Mutating a nanobody against a DUF5615 protein

The target, a DUF5615 domain-containing protein from Chromatiales, possibly a single domain of it: MKVLCDVHMPYRLVNQRRERGVDATHVNRILDGSETKDSEVAAFADANAMVLISKDRDFRDSHFLSGTPARLLRVTLGNLSNTALLALFEEHWDALACALAESPRYVELDSGGVIVFETTAHRTSW

The starting nanobody: QVQLVESGGGLVQAGGSLRLSCAASGSVSSISLMGWYRQAPGKERELVAAITIRRGKTYYADSVKGRFTISRDNAKNTVYLQMNSLKPEDTAVYYCAALLRSDAKFYWGQGTQVTVSS

Here is the predicted structure of the unmutated complex.
């Protein structure tokens, strides 16, 4: 599984996942960090078959409206310490990886755990 | 819209070196990132190296770190991949790619074959 962490995710999370054998990187390392448009981040993630990890609601909106990024993990927790965030990822990683093995997929992680949303072809026709 | 033309592929002995070139034309001012991907037979395409155009930040896959170097010549809109200490597992078709800021799309070259014999 390949992972791209957006600008607001800590480097410690990337390093933790890489120590566990995950192909993980950060927009600051592979793109131009906060200067990278959200649409470019999403296009890069999709072109590289990566799961985008973000806190940003705008990625959720574009996932549902435009199908990009195709695989999105949104962290919906507020002001967590990095230690607490890493602990949640350690605890829930197997469930997250299982859910995000399929594409398209939208998943949320909060203090209550993993929430998988239906992202199949049930689009509203207008 | 951009066109990407790769060159420099070929057959080389293990331990040898090659330098790939990718020349970009068209809407080149809109390019935000250029990179090299490779695809071996029966494998998925993988990112090998990338460089951001504005800041010149480089990225390398773990399998090539210390052996491969990406660089660019902005005057010629060209990126290079210097490949040293080549191994048989580096055998693949190498594709140049560019991400355009204006439309948030990836553009791909035709590919150039690299074959590393033991």
């Amino acid at each position: 599984m390949k992972v791209l962490c957006d600008v607001h995710m800590p480097y410690r999370l990337v390093n933790q996942r890489r120590e566990r054998g995950v192909d993980a990187t950060h927009v600051n390392r592979i793109l131009d960090g906060s200067e990278t448009k959200d649409s470019e981040v999403a296009a890069f993630a999709d072109a590289n078959a990566m799961v985008l990890i973000s806190k940003d609601r705008d990625f959720r909106d574009s996932h549902f409206l435009s199908g990009t990024p195709a695989r999105l993990l949104r962290v919906t927790l507020g002001n967590l310490s990095n230690t607490a965030l890493l602990a949640l990822f350690e605890e829930h990683w197997d469930a997250l990886a299982c859910a995000l093995a399929e594409s398209p997929r939208y998943v949320e992680l909060d203090s209550g755990g993993v929430i998988v949303f239906e992202t199949t072809a049930h689009r509203t026709s207008w | 819209q951009v066109q990407l033309v790769e060159s420099g592929g070929g057959l080389v002995q293990a331990g040898g070196s090659l330098r790939l070139s990718c020349a970009a034309s068209g809407s080149v001012s809109s390019i935000s990132l250029m990179g090299w991907y490779r695809q071996a037979p029966g494998k998925e395409r993988e990112l090998v190296a990338a460089i951001t155009i504005r800041r010149g930040k480089t990225y390398y896959a773990d399998s090539v770190k210390g052996r491969f170097t990406i660089s660019r010549d902005n005057a010629k809109n060209t990126v290079y991949l210097q490949m040293n200490s080549l191994k048989p597992e580096d055998t693949a078709v190498y594709y140049c790619a560019a991400l355009l800021r204006s439309d948030a799309k990836f553009y791909w070259g035709q590919g150039t074959q690299v074959t590393v014999s033991s």

The site combined a target helix carrying Glu40, Phe44 and Ala47 with a stretch running from Arg29 and Ile30 into a loop bearing Leu31, Asp32 and Glu35. The nanobody's CDR1 and CDR3 faced the helix, and CDR2 faced the neighbouring stretch. Numbering is sequential along each chain.

All structures and binding outcomes here were computed, and none was measured. Each mutant was built from, and compared with, the best design so far, called the reference. Mutations always refer to the nanobody.

1. Tyr59 to Trp, with Arg101 to Trp, outperformed the starting design in silico. Position 59 in CDR2 still lay against target Ile30, now with a larger ring. In CDR3, Trp101 kept the contact with target Glu40 but left Lys37, perhaps relieving repulsion between positive charges. Nanobody Leu47 also reached target Phe44, and nanobody Lys57 gained a hydrogen bond to the target's Leu31 backbone. Neither tryptophan could be credited alone, and both entered the reference.

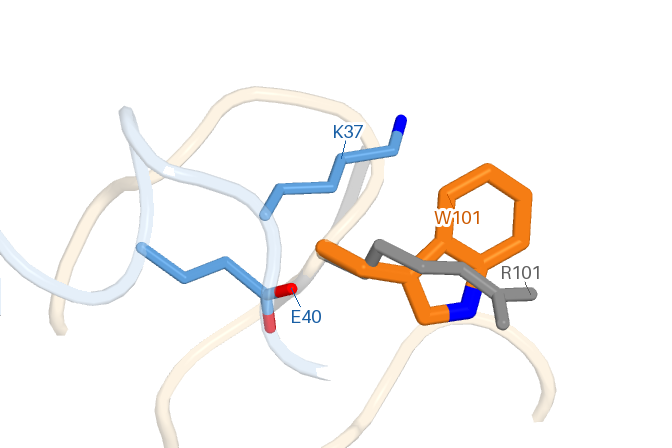
Arg101 to Trp beside target Lys37 and Glu40, with the old side chain gray, the new one orange and target residues blue. The close-ups each come from a single predicted structure, whose polar contacts are dashed; the text counts only contacts that most of the models share.

2. Trp59 to Tyr and Phe106 to Met together scored far below the reference. The original rings had covered target Ile30 and, from CDR3, the helix patch of Ala43, Phe44 and Ala47. The mutant could not be placed reliably, so its contacts were unknown. Shrinking one ring and replacing the other with a flexible chain may have weakened both hydrophobic patches.

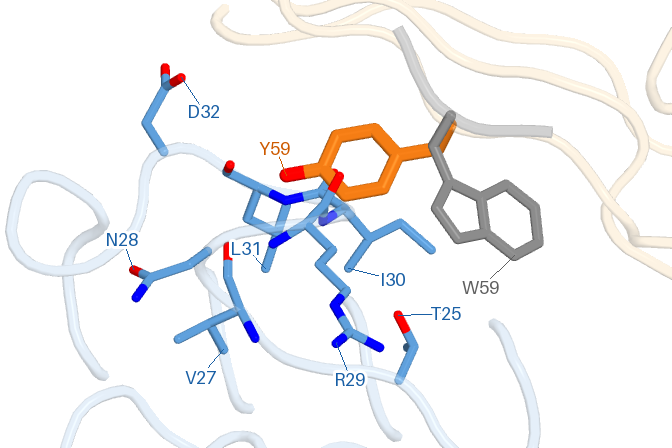
Trp59 to Tyr, overlaid on the reference pose near target Arg29, Ile30 and Leu31.

3. With Leu33 to Val and Leu99 to Ile, computed binding went down sharply. The leucines, in CDR1 and CDR3, had rested against target Phe44 and Glu40 respectively, and no dependable pose remained. Both replacements branch close to the backbone, which may have cost reach or fit.

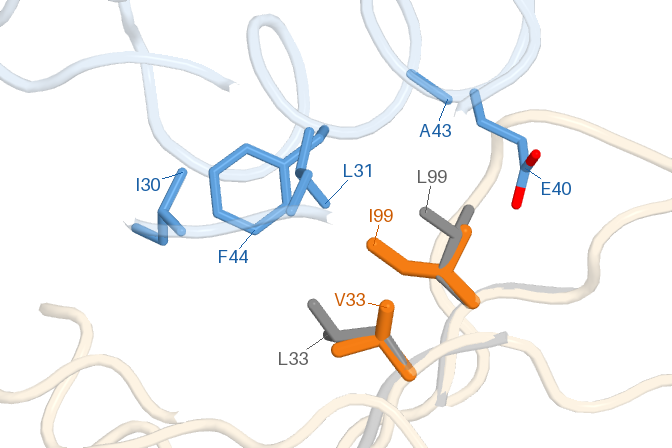
Leu33 to Val and Leu99 to Ile, overlaid on the reference pose near target Glu40 and Phe44.

4. Leu33 to Ile, paired with Phe106 to Trp, underperformed badly in silico. Both original side chains had touched target Phe44, and the mutant's placement was uncertain. The chemistry stayed hydrophobic, suggesting that shape mattered around this target ring.

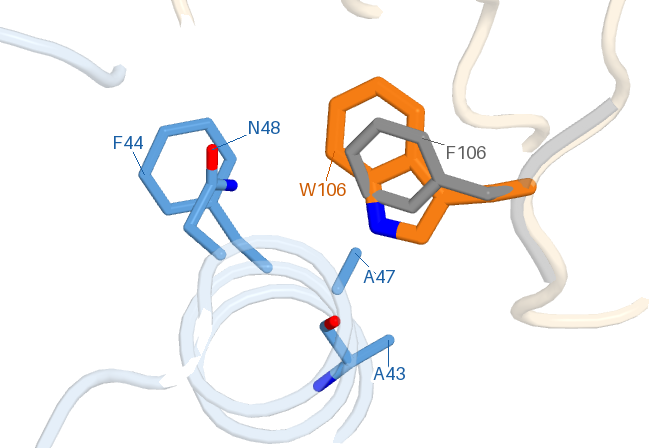
Phe106 to Trp, overlaid on the reference pose near target Ala43, Phe44 and Ala47.

5. Thr52 to Asn, alone, was expected to hurt binding greatly. This CDR2 threonine had nestled against target Leu31 and Asp32, hydrogen-bonding to the latter. The nanobody now adopted another pose, with Asn52 bonded to target Asp61. The longer polar side chain probably fitted poorly against the original loop.

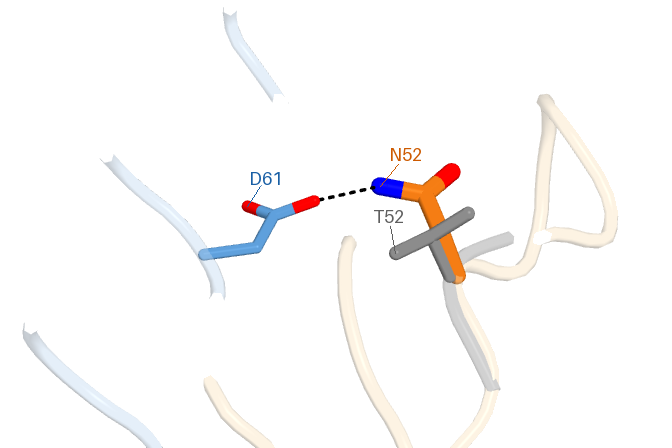
Thr52 to Asn near target Asp61, with the reference superimposed on the mutant's pose.

6. Arg54 to Leu and Leu99 to Glu sent computed binding far down. No trustworthy pose emerged. Leucine could not replace the salt bridge from CDR2's Arg54 to target Glu35, while Glu99 would have brought a negative charge beside target Glu40. Either could have been costly on this acidic surface.

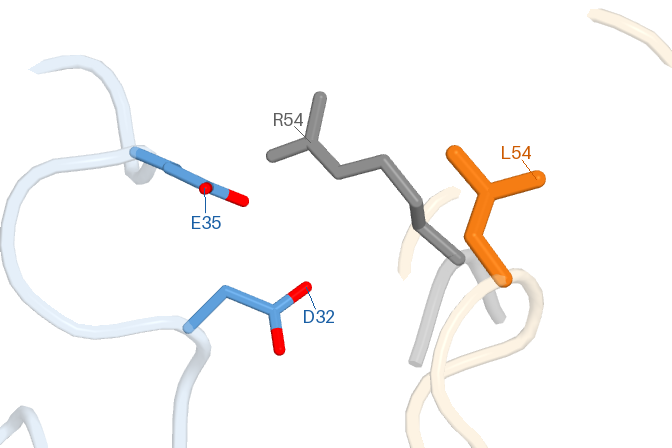
Arg54 to Leu, overlaid on the reference pose near target Asp32 and Glu35.

7. Phe106 to Leu, by itself, scored far below the reference. Phenylalanine had spanned target Ala43, Phe44 and Ala47, and with leucine the complex was no longer convincingly predicted. Hydrophobicity alone seemed insufficient. Together with the methionine and tryptophan mutants, this suggested a need for a flat ring of phenylalanine's size.

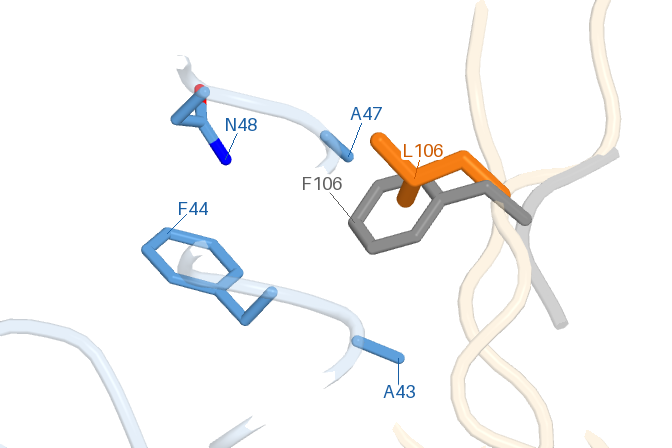
Phe106 to Leu, overlaid on the reference pose near target Ala43, Phe44 and Ala47.

8. Trp59 to Tyr, combined with Ala104 to Pro, was expected to hurt considerably. The nanobody docked differently: position 59 exchanged target Ile30 for Leu65, and position 104 exchanged target Ser39 for Phe64 and Phe117. Proline might have distorted CDR3, but its effect could not be separated from the loss of tryptophan.

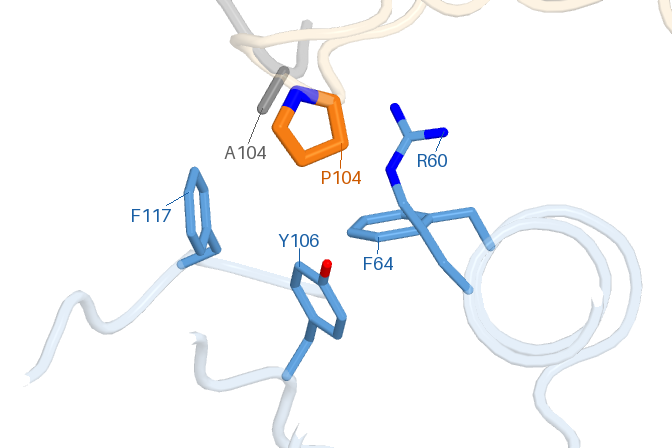
Ala104 to Pro near target Phe64 and Phe117, with the reference superimposed on the mutant's pose.

9. With Thr52 to Ala and Lys57 to Ile, both in CDR2, computed binding went up. Ala52 kept contact with target Leu31 but gave up Asp32. Ile57 leaned on target Arg29, where lysine had hydrogen-bonded to the backbone of target Asn28 and Leu31. Meanwhile the backbone of nanobody Arg55 gained a hydrogen bond to target Asp32, and nanobody Phe106 lost touch with target Ala43. A smaller residue at 52 may have let the loops settle together, and isoleucine removed a positive charge near an arginine. The pair joined the reference.

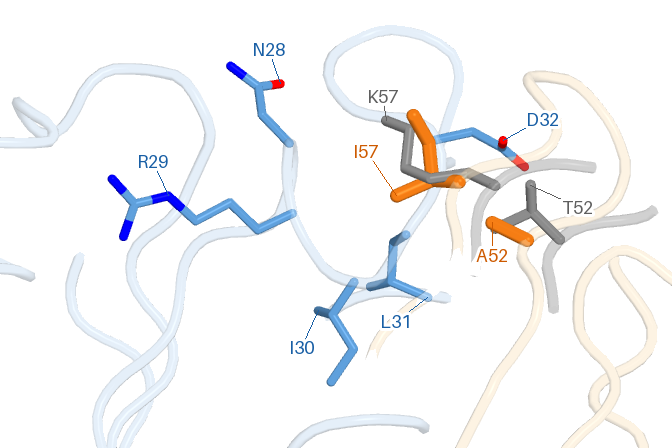
Thr52 to Ala and Lys57 to Ile beside target Asn28, Arg29, Leu31 and Asp32.

10. Leu33 to Thr and Ile57 to Lys underperformed by a wide margin in silico. In a different pose, position 33 had moved from target Phe44 to Leu65, and position 57 from target Arg29 to Asp58. Both mutations made a hydrophobic contact residue polar, which plausibly weakened the original arrangement.

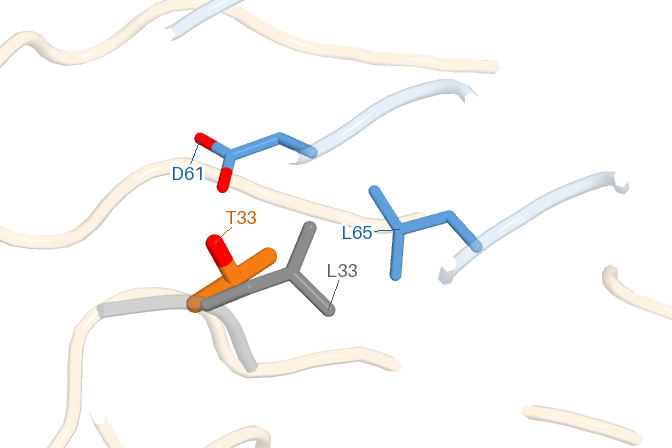
Leu33 to Thr near target Asp61 and Leu65, with the reference superimposed on the mutant's pose.

11. Trp59 to Tyr, this time with Ala104 to Tyr, scored well below the reference. The residues had contacted target Ile30 and Ser39 respectively, but the mutant found no credible placement. A bulky ring at 104 may have crowded the helix, although the mutation at 59 could also have been responsible.

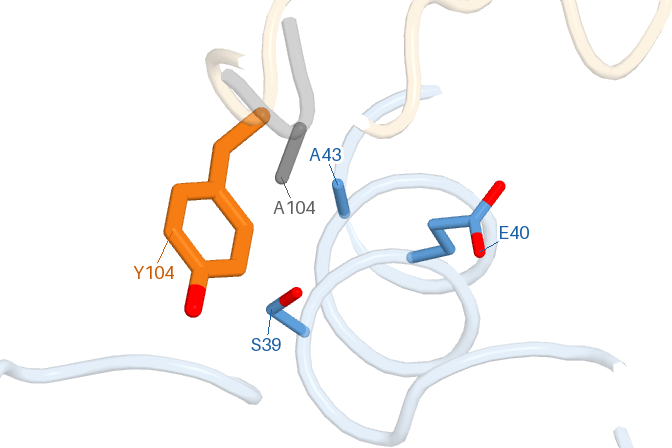
Ala104 to Tyr, overlaid on the reference pose near target Ser39, Glu40 and Ala43.

12. After Arg55 to Tyr and Trp59 to Tyr, computed binding fell steeply. Arg55 had hydrogen-bonded to target Asp32 and lain against Glu35, whereas Tyr55 made no lasting contact. The pose shifted, Tyr59 left target Ile30 and only grazed Cys98, Ala101 and Glu102, and nanobody Arg54 lost its bond to the target's Glu35 backbone. Removing a positive charge beside the acidic loop may have contributed.

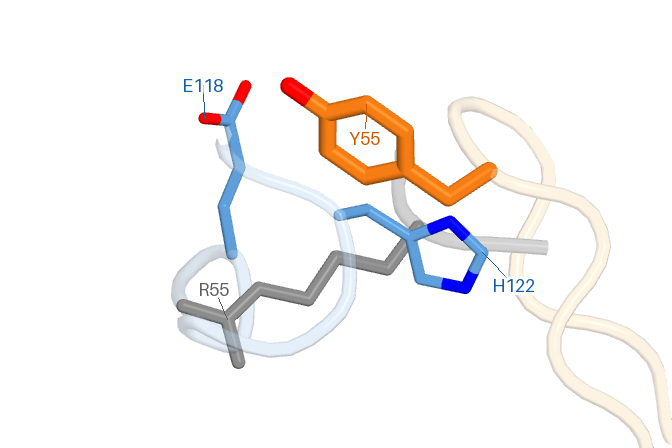
Arg55 to Tyr near target Glu118 and His122, with the reference superimposed on the mutant's pose.

13. Leu33 to Pro, with Ala104 to Asn, was expected to hurt binding severely. No reliable model showed what became of the contacts with target Phe44 and Ser39. Proline could have bent CDR1 while shortening its reach, and asparagine might have been too large beside the helix.

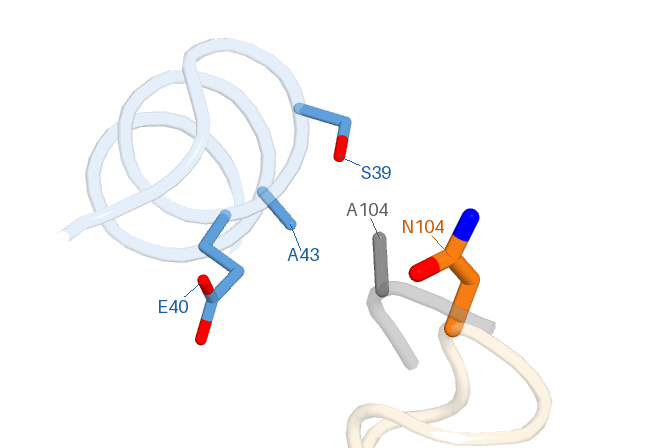
Ala104 to Asn, overlaid on the reference pose near target Ser39, Glu40 and Ala43.

14. Leu33 to Phe, on its own, outperformed the reference in silico. Leucine had touched target Phe44, and the new ring reached Leu31 as well, although nanobody Leu47 lost its contact with target Phe44. The larger side chain apparently bridged helix and loop, consistent with the poor showing of mutants carrying shorter or differently branched residues here. Phe33 was carried forward.

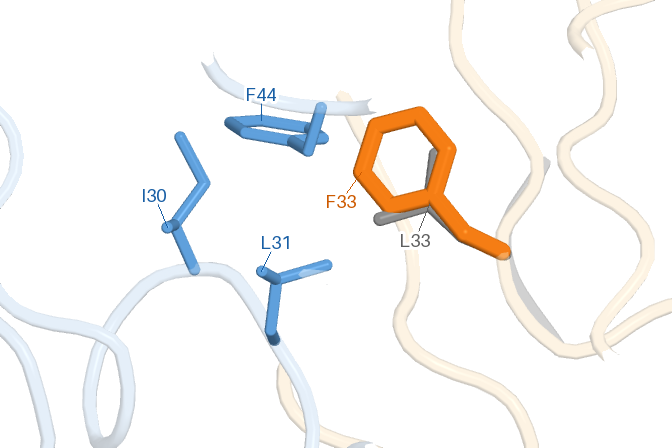
Leu33 to Phe beside target Ile30, Leu31 and Phe44.

15. Arg55 to Lys and Gly56 to Arg scored about level with the reference, which was retained. Lys55 preserved the backbone hydrogen bond to target Asp32 and the contacts with Asp32 and Glu35. Position 56 merely brushed target Asp32 before and after. Either long, positive side chain seemed acceptable at 55, and the added arginine found no close partner.

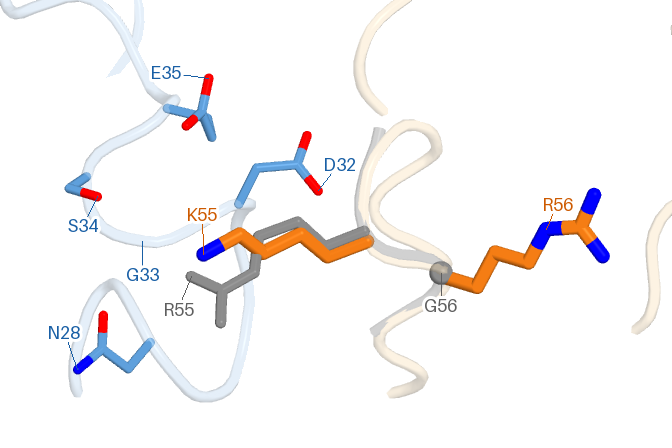
Arg55 to Lys and Gly56 to Arg beside target Asp32 and Glu35.

16. Ala52 to Ser, with Phe106 to Gly, drove computed binding far down. Ser52 kept target Leu31 and added a hydrogen bond to Asp32, but Gly106 no longer held target Phe44 or Ala47. Nanobody Leu47 regained target Phe44, while nanobody Arg54 stopped resting against target Asp32. Given mutant 7, the missing ring was the likelier cause.

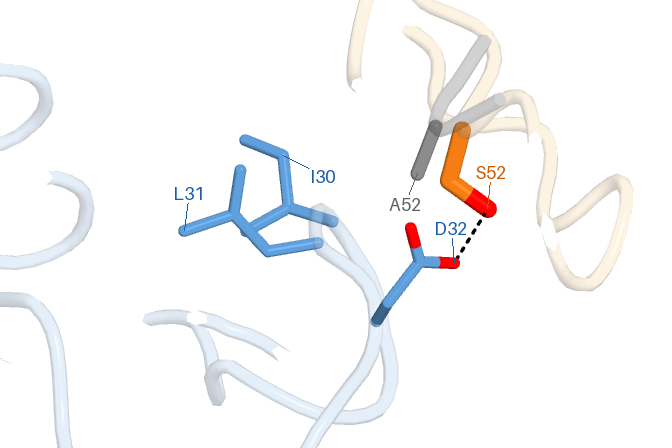
Ala52 to Ser beside target Ile30, Leu31 and Asp32.

The best design overall was mutant 14, which carried Phe33, Ala52, Ile57, Trp59 and Trp101. It scored far above the starting nanobody, with a confidently predicted interface.

Its sequence: QVQLVESGGGLVQAGGSLRLSCAASGSVSSISFMGWYRQAPGKERELVAAIAIRRGITWYADSVKGRFTISRDNAKNTVYLQMNSLKPEDTAVYYCAALLWSDAKFYWGQGTQVTVSS

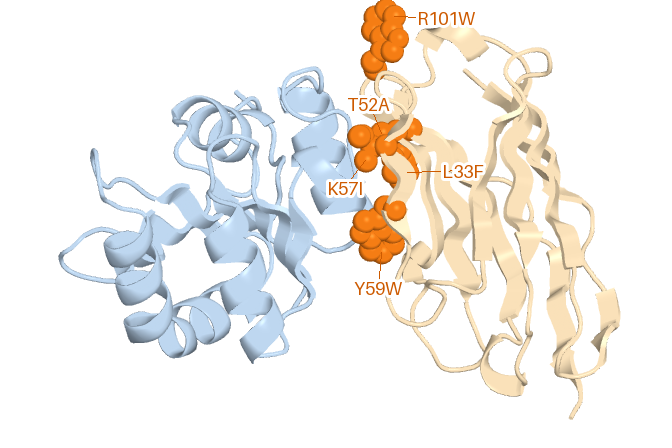
The final complex, with the target pale blue, the nanobody pale orange and side chains differing from the start as orange spheres.

The predictions favored an aromatic cover for the target's hydrophobic patch: nanobody Phe33 across Leu31 and Phe44, Phe106 over Phe44 and Ala47, and Trp59 on Ile30. The evidence was cleanest at 33 and 106, since tryptophan at 59 was never changed alone. Along the target's loop and Arg29, they favored a small Ala52 and a nonpolar Ile57, tested together. The acidic residues appeared to suit positive partners, with nanobody Arg54 forming salt bridges to target Asp32 and Glu40, and arginine or lysine at 55.

Around this core, nanobody Ser32, Leu99 and Trp101 met target Glu40, and Ala104 sat against target Ser39. The framework added a hydrogen bond from Tyr37 to target Asn48 and a salt bridge from Asp62 to target Arg18, neither of them tested.

The clearest things to avoid were asparagine at 52 and giving up phenylalanine at 106. On the weaker evidence of paired mutations, the predictions also disfavored short or beta-branched residues at 33, tyrosine at 59, a negative charge at 99, larger residues at 104, and loss of the positive charge at 54 or 55.